Biochemist: What is the target?

Structural biologist: An XRE family transcriptional regulator from Paenibacillaceae, possibly just one domain of it. The site spans helices and adjoining loops, and the binder is a nanobody.

Biochemist: The target sequence is: MPSSLHLGESRVPELCRKRGITQAELARRLGVTRQFIYKVNQRLANFSFEQAINAAYILDCRAEDLHVIEIGTRTE

The starting nanobody is: QVQLQESGGGLVQAGGSLRLSCVASGRTSSRDMYVWFRQAPGKERKFVAAITVGPTYYAESVKGRFTISRDNAKNTVHLQMNSLKPEDTAVYYCHSVNNDDDLEYWGKGTQVTVSS

Structure prediction before any mutation:
Amino acid sequence: MPSSLHLGESRVPELCRKRGITQAELARRLGVTRQFIYKVNQRLANFSFEQAINAAYILDCRAEDLHVIEIGTRTE
Amino acid sequence: QVQLQESGGGLVQAGGSLRLSCVASGRTSSRDMYVWFRQAPGKERKFVAAITVGPTYYAESVKGRFTISRDNAKNTVHLQMNSLKPEDTAVYYCHSVNNDDDLEYWGKGTQVTVSS
């Protein structure tokens, strides 16, 4: 069965808590709104690549850490 | 800082309609985002619909049946629910999201029960 990767649950809220900053502050630093980050968290929107890189830098993580990475492989 | 009160729930037969309301009071803004979630017994809360200053969003399971709207003059958000199905049975929660801080406000919920 072919596999593919999908973005799952956002880890932005937990990463913000770990770094001691609010999501509103992360939004300000990225030049987006907190509502945009909320939409990313609800999987209604995605960061652009540049936004993801900057968010990861601010949160001291890798861009791939911003979400649970889901594999489209068969699970049984 | 923000209080949300849902109303309009009840018991309805499948195929019927209900109109939920969520009245926001306190330090609200016309730019706040409002979201409806629902939680069926034994399940996690699930996204239903959202309204922003611009676009609206819907879960795939409700597209074409539910419509979210807002009346800024009354600080009220509505969820028009048509063609109701038994699987729509849940407690429906109103939720608001501002841009200034991480505070998120939730209502107490209103029960919707759809009988077959």

Which residues make up the site?

Structural biologist: The target's helices supply Gln23, Ala24, Arg28, Arg34, Gln35, Tyr38, Lys39 and Gln42, and its loops Thr22, Thr33 and Leu44. Numbering is sequential along each chain, with no antibody scheme. All structures and binding changes here are computed, and none is confirmed by measurement. Each trial mutates the baseline, meaning the best nanobody so far.

Biochemist: In CDR3, Asp100 only grazes the target's Ala24 and Arg28. Quick sanity check on D100P: predicted gain, loss, or wash?

Structural biologist: A large predicted loss, with no reliable pose for the complex. Such faint contacts hardly explain that, so proline may restrict the backbone in a way this loop cannot accommodate.

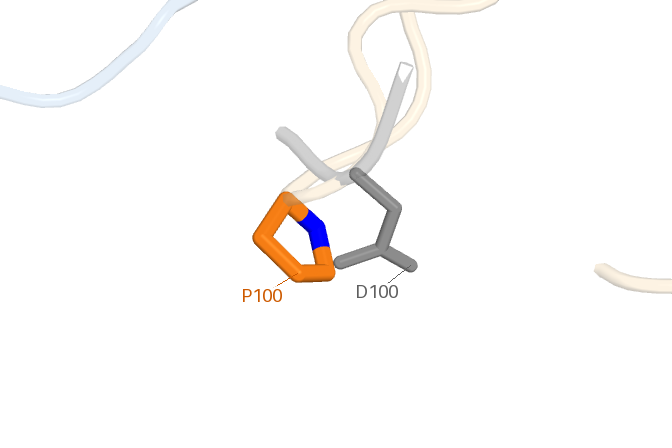
D100P laid onto the earlier design's pose, in the close-up colours of gray for the old side chain, orange for the new and blue for target residues, though none is near enough to draw here. In every panel, a dashed line is a polar contact in that particular model; only those that persist from model to model count as bonds in the text.

Biochemist: His95 in CDR3 rests against the target's Tyr38 and hydrogen-bonds to it. What is the net effect of H95W on modelled binding?

Structural biologist: A large net loss, and the binder's placement becomes uncertain. Tryptophan is also aromatic, but probably too bulky for the space beside Tyr38.

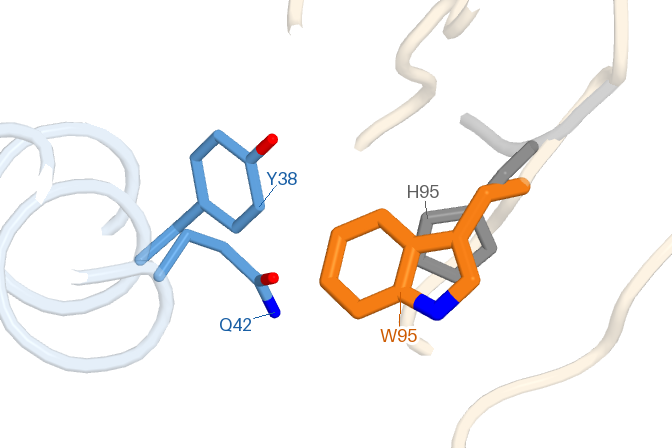
H95W with the target's Tyr38 and Gln42.

Biochemist: Asp102 in CDR3 lies against the target's Thr22 and Gln23 and hydrogen-bonds to the backbone of Gln23 and Ala24. Does D102T improve predicted affinity?

Structural biologist: No, it is predicted to be much poorer. Thr102 keeps only a hydrogen bond from its backbone to the target's Arg34, and the binder's Tyr57 loses its bond to the target's Lys39. A carboxylate is a good acceptor for backbone NH groups, and threonine apparently cannot stand in for it.

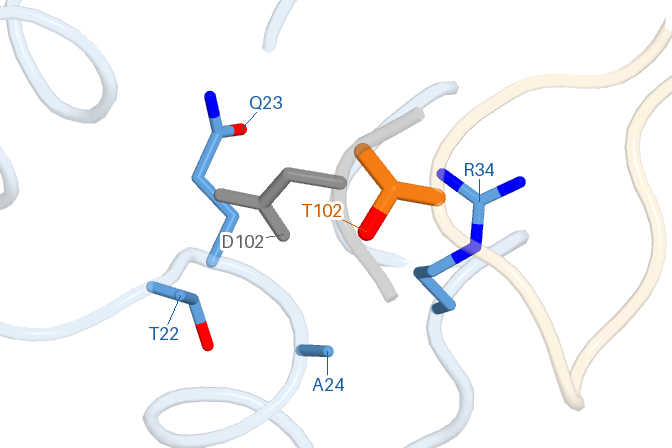
D102T with the target's Thr22, Gln23, Ala24 and Arg34.

Biochemist: Tyr57 in CDR2 has that hydrogen bond to Lys39, and it leans on the target's Lys39 and Leu44. Is Y57F a computed gain, loss, or wash?

Structural biologist: A large computed loss. Phe57 keeps the packing but has no hydroxyl for the bond. CDR3 also loses backbone hydrogen bonds to the target's Arg34 and Gln35, although the binder's Asp102 gains a salt bridge with Arg34. The hydroxyl may help hold the whole binder in register.

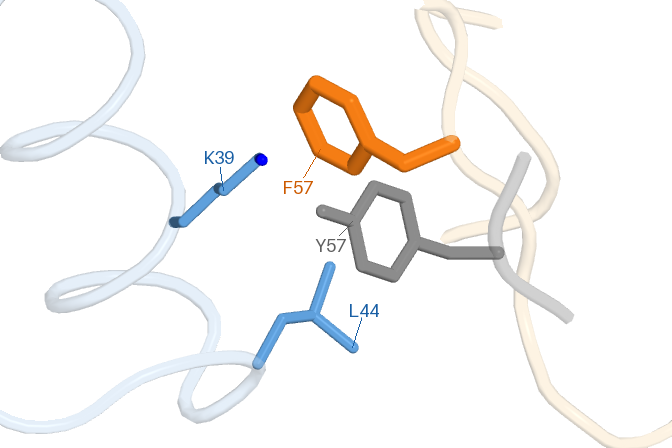
Y57F with the target's Lys39 and Leu44.

Biochemist: Asp101 in CDR3 hydrogen-bonds through its backbone to the target's Arg34. What is the expected net effect of D101T?

Structural biologist: A net loss in predicted binding. Thr101 only brushes the target's Ala24 and Arg34. The binder's Asp102 gains a salt bridge with Arg34, but its Asn98 and Asn99 lose hydrogen bonds to Arg34 and Gln35. A neutral, branched residue may suit this loop less well beside a positively charged surface.

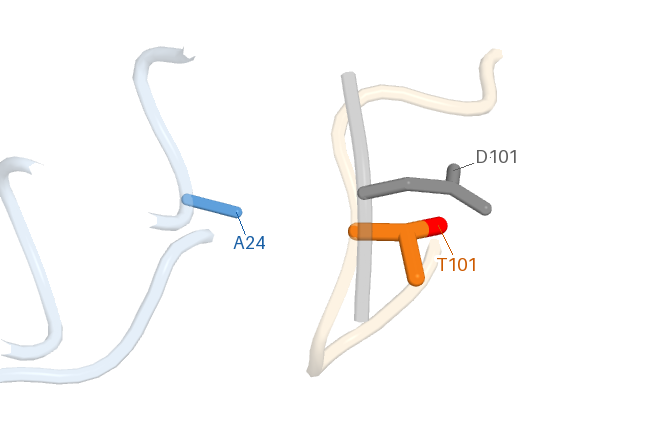
D101T with the target's Ala24.

Biochemist: Starting again from Asp101 and its backbone bond, does D101E give better predicted affinity?

Structural biologist: Yes, predicted affinity improves, and this becomes the baseline. Glu101 itself makes scant contact, and the binder's Asn98 and Asn99 lose the same bonds as with threonine. Now, though, Asn99 pairs backbone to backbone with the target's Arg34, while Asp102 both packs against that arginine and forms a salt bridge with it. The benefit seems to come from how the loop settles around Arg34.

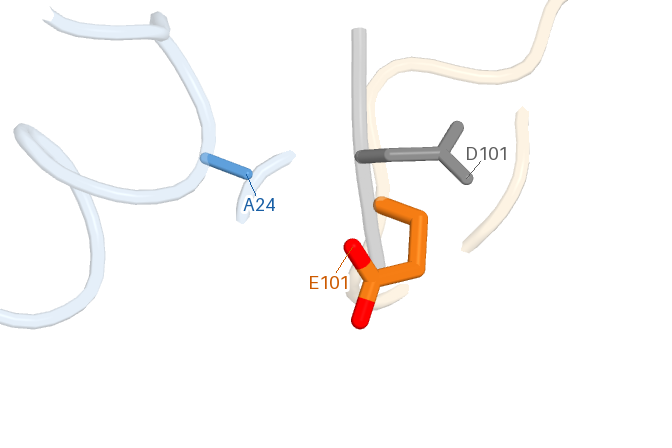
D101E with the target's Ala24.

Biochemist: Glu104 in CDR3 forms a salt bridge with the target's Arg34 and rests on Tyr38. Quick check on E104D: gain, loss, or wash in the model?

Structural biologist: A modelled loss. Asp104 keeps the salt bridge but no longer packs on Tyr38. Some hydrogen bonds from the starting design return, while the new Arg34 contacts of the binder's Asn99 and Asp102 disappear. Glutamate's extra length probably lets it serve both target residues without disturbing the loop.

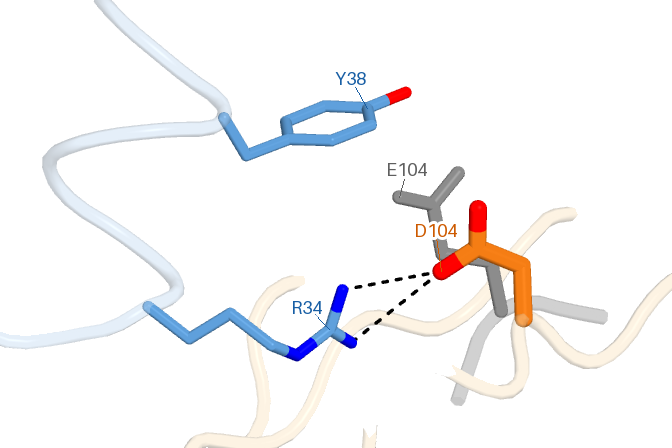
E104D with the target's Arg34 and Tyr38.

Biochemist: The binder's Asp102 now bonds to the backbone of Gln23 and Ala24, packs against Gln23 and Arg34, and pairs with that arginine's charge. What does D102M do to predicted binding overall?

Structural biologist: It brings a large predicted loss, and no dependable pose emerges. Methionine can supply packing, but it cannot replace the salt bridge and is a poor hydrogen-bond acceptor.

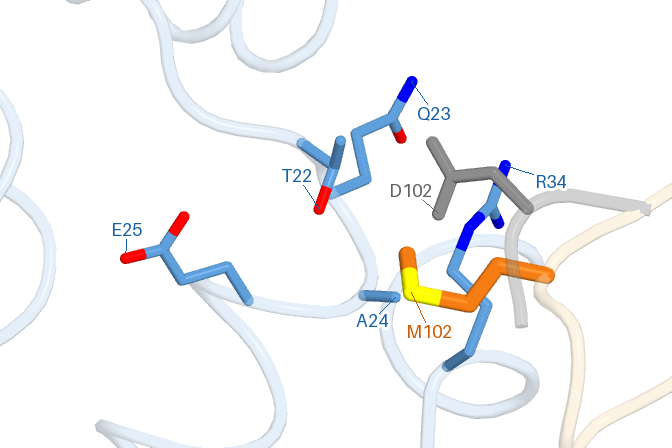
D102M laid onto the earlier design's pose, with the target's Thr22, Gln23, Ala24, Glu25 and Arg34.

Biochemist: Leucine is closer in shape to that aspartate, which has the same contacts as before. Does D102L raise the expected affinity?

Structural biologist: No, expected affinity is far poorer, again without a trustworthy pose. Together with threonine and methionine, this suggests that the position depends on the carboxylate's chemistry more than on filling space.

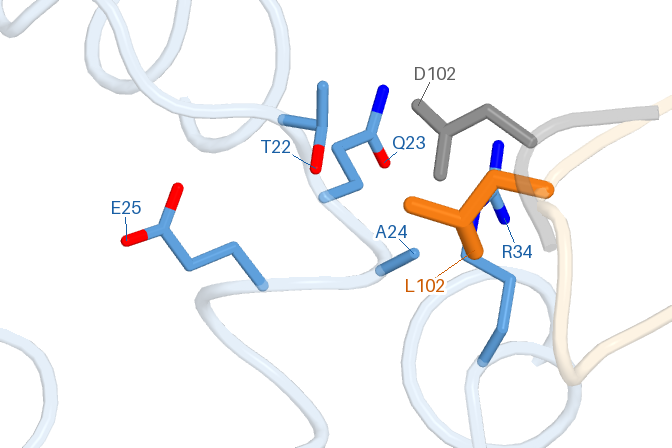
D102L laid onto the earlier design's pose, with the target's Thr22, Gln23, Ala24, Glu25 and Arg34.

Biochemist: Met33 in CDR1 nestles against the target's Gln35, Tyr38 and Lys39. Is M33E a predicted gain, loss, or wash?

Structural biologist: A large predicted loss, with no convincing placement of the binder. Despite the nearby lysine, glutamate probably puts a charge where the interface needs nonpolar packing, and shedding its water would be costly.

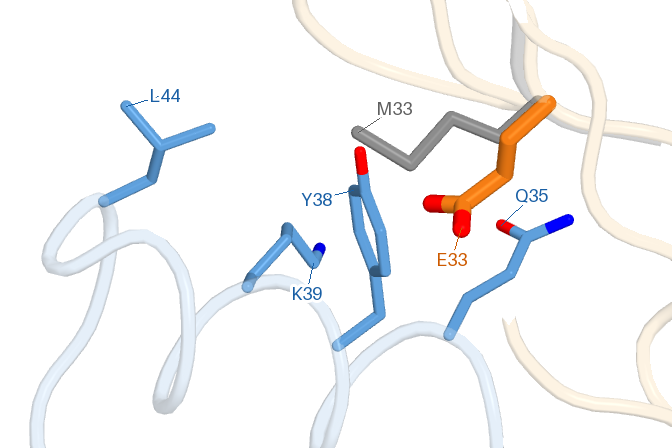
M33E laid onto the earlier design's pose, with the target's Gln35, Tyr38, Lys39 and Leu44.

Biochemist: Thr52 in CDR2 makes only glancing contact with the target's Gln35. What is the computed net effect of T52V?

Structural biologist: A net loss in computed binding. Val52 grazes Gln35 just as threonine does, so the contacts don't explain it. Swapping a hydroxyl for a methyl may be unfavorable in these polar surroundings.

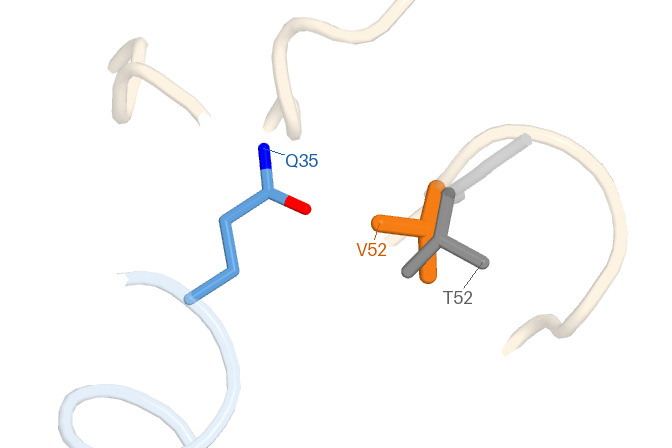
T52V with the target's Gln35.

Biochemist: With the same threonine just reaching Gln35, does T52Q give better modelled affinity?

Structural biologist: Yes, modelled affinity is better, so T52Q joins D101E in the baseline. Gln52 hydrogen-bonds to the target's Gln35 and Lys39 and packs along the lysine. Its longer side chain seems to span the gap, with an amide that can both donate and accept hydrogen bonds.

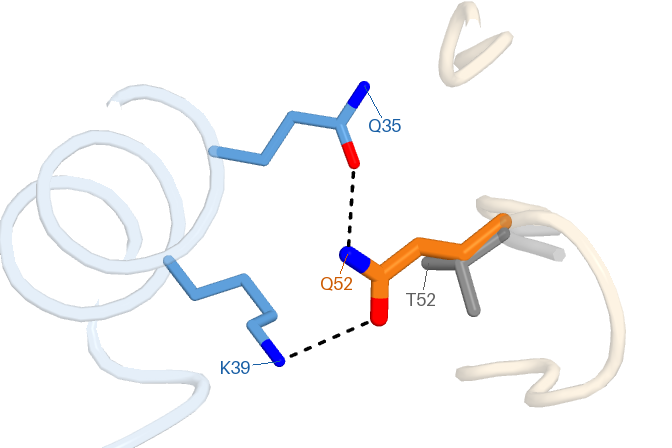
T52Q with the target's Gln35 and Lys39.

Biochemist: Asn99 in CDR3 sits against the target's Thr33 and Gln35 and pairs backbone to backbone with Arg34. Sanity check on N99L: expected gain, loss, or wash?

Structural biologist: A large expected loss, and the pose is left unresolved. Leucine is similar in size, but its nonpolar tip probably fits badly against this polar stretch.

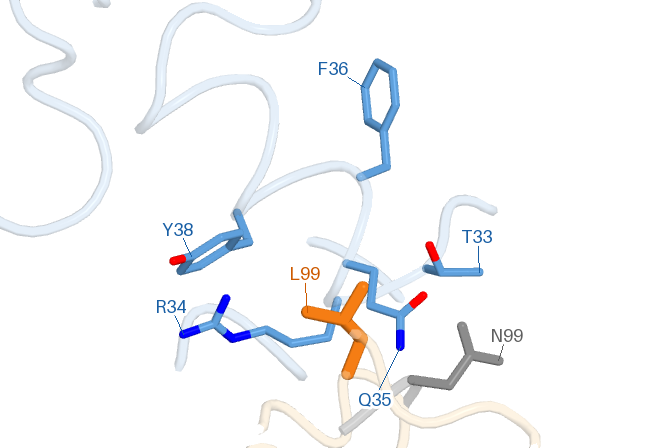
N99L laid onto the earlier design's pose, with the target's Thr33, Arg34, Gln35, Phe36 and Tyr38.

Biochemist: In the current baseline, the binder's Glu101 forms a salt bridge with the target's Arg28. What is the predicted net effect of the reversion E101D?

Structural biologist: A net loss in predicted binding. Asp101 misses Arg28 and only skims Ala24 and Arg34. The binder's Asn99 also loses its backbone pairing with Arg34, and Asp102 its packing there, though they pick up contacts with Gln35 and Thr22 respectively. The charge is unchanged, so length is the likely difference.

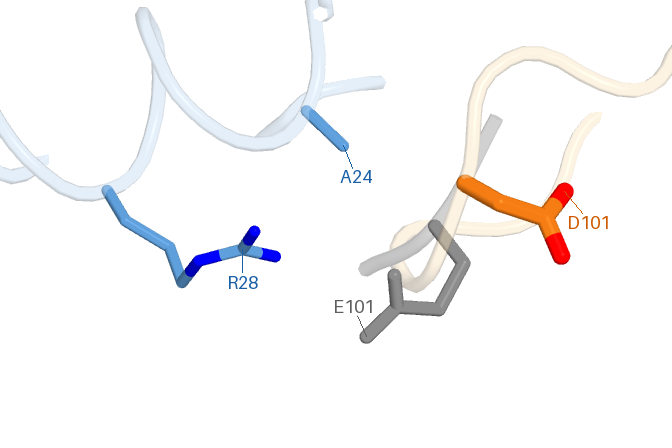
E101D with the target's Ala24 and Arg28.

Biochemist: Asn98 in CDR3 now hardly meets the target's Arg34 and Gln35. Does N98P improve computed affinity?

Structural biologist: No, computed affinity is much poorer. Pro98 has equally faint contacts, but the binder's Glu101 loses its salt bridge with the target's Arg28. Position 98 may shape the loop that presents that glutamate.

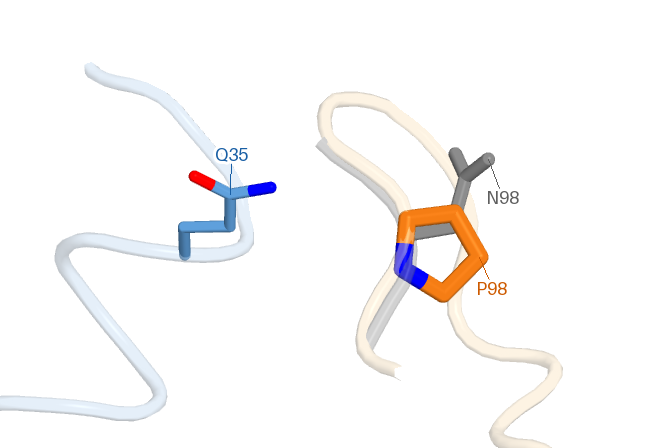
N98P with the target's Gln35.

Biochemist: Back to the binder's Asn99, with its packing on Thr33 and Gln35 and its backbone bond to Arg34. Is N99T a modelled gain, loss, or wash?

Structural biologist: A large modelled loss, with no credible pose. Threonine is polar and fares badly just as leucine does, so polarity alone is not enough. Asparagine's particular shape or backbone preferences probably matter.

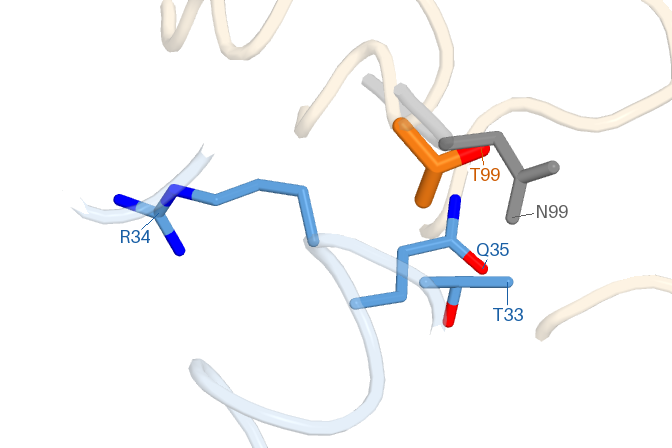
N99T laid onto the earlier design's pose, with the target's Thr33, Arg34 and Gln35.

Biochemist: The binder's Gln52 hydrogen-bonds to the target's Gln35 and Lys39 and lies along the lysine. What is the net effect of Q52S on expected binding?

Structural biologist: An expected net loss. Ser52 keeps the hydrogen bonds but gives up the packing. Around Gln35, the binder's Val97 loses a backbone bond, and Asn99 trades packing for one. Glutamine's advantage therefore seems to include its contact surface as well as its polar tip.

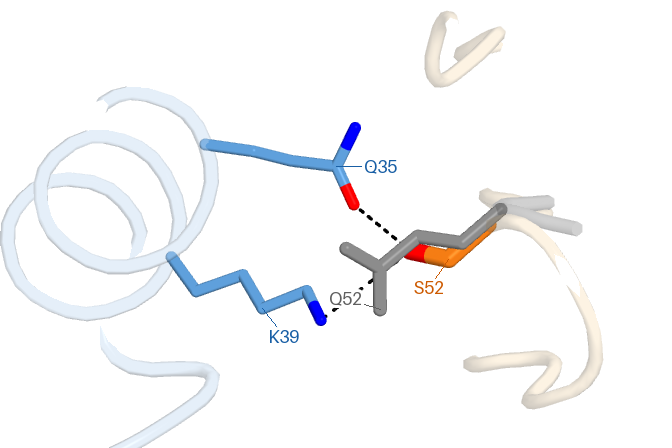
Q52S with the target's Gln35 and Lys39.

Biochemist: The binder's Glu104 still pairs with the target's Arg34 and rests against Tyr38. Does E104L give better predicted affinity?

Structural biologist: No, the prediction is far poorer. Leu104 finds no consistent contact, even with the tyrosine. The binder's Asn99 and Asp102 lose contacts with Arg34, and Glu101 its bridge to Arg28, with only some new packing elsewhere in return. Since aspartate also falls short, charge and reach both appear to count.

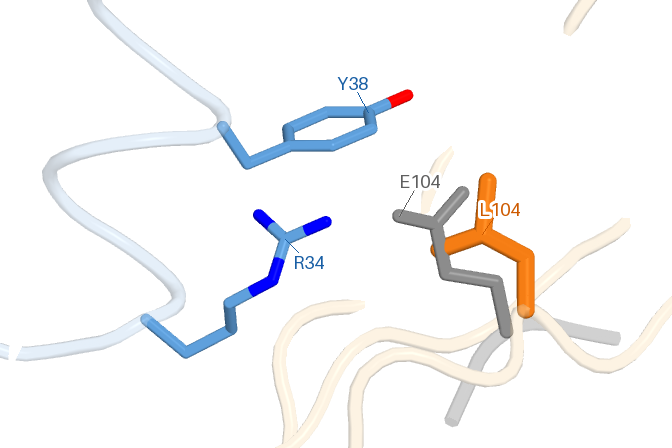
E104L with the target's Arg34 and Tyr38.

Biochemist: The binder's Asn98 remains in only light contact with Arg34 and Gln35. Quick check on N98L: computed gain, loss, or wash?

Structural biologist: A large computed loss. Leu98 is just as peripheral, and the bridge from the binder's Glu101 to the target's Arg28 disappears, as it does with proline. That points to asparagine supporting the loop's conformation, although the contacts don't show how.

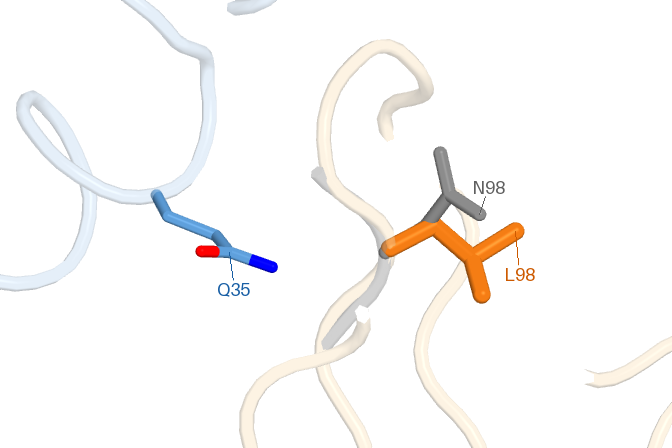
N98L with the target's Gln35.

Biochemist: Which design comes out best overall?

Structural biologist: T52Q+D101E, which is predicted to bind far better than the start and has a confidently modelled interface. Its sequence is: QVQLQESGGGLVQAGGSLRLSCVASGRTSSRDMYVWFRQAPGKERKFVAAIQVGPTYYAESVKGRFTISRDNAKNTVHLQMNSLKPEDTAVYYCHSVNNDEDLEYWGKGTQVTVSS

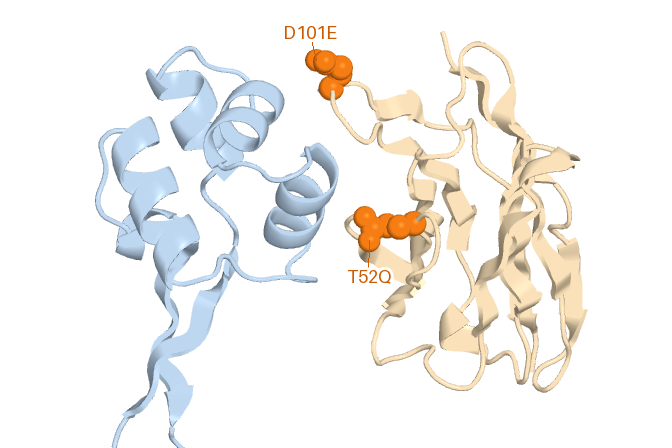
The final complex, with the target in pale blue, the binder in pale orange and the side chains that differ from the start as orange spheres.

Biochemist: So what does this target want from a binder?

Structural biologist: The predictions favor an acidic CDR3 with side chains of the right length. The binder's Glu101 reaches the target's Arg28, Asp102 engages Arg34 and the backbone of Gln23 and Ala24, and Glu104 spans Arg34 and Tyr38. Asparagine is favored at binder positions 98 and 99, probably in part for loop shape.

Around the target's Tyr38, they favor packing from the binder's Met33 and His95, alongside Val35 and Val97. At the target's Lys39, they favor residues that both pack and hydrogen-bond, namely the binder's Tyr57 and Gln52, which also bonds to Gln35. The binder's Arg31 adds a backbone bond to Gln35, and framework residues Phe37 and Phe47 cover the target's Gln42 and Leu44, though no trial probes these.

They disfavor neutralizing the CDR3 acids, shortening its glutamates, or putting proline at binder positions 98 or 100. They also argue against tryptophan at 95, a negative charge at 33, and removing the hydroxyl at 57. Even a residue that scarcely meets the target may be holding the important ones in place.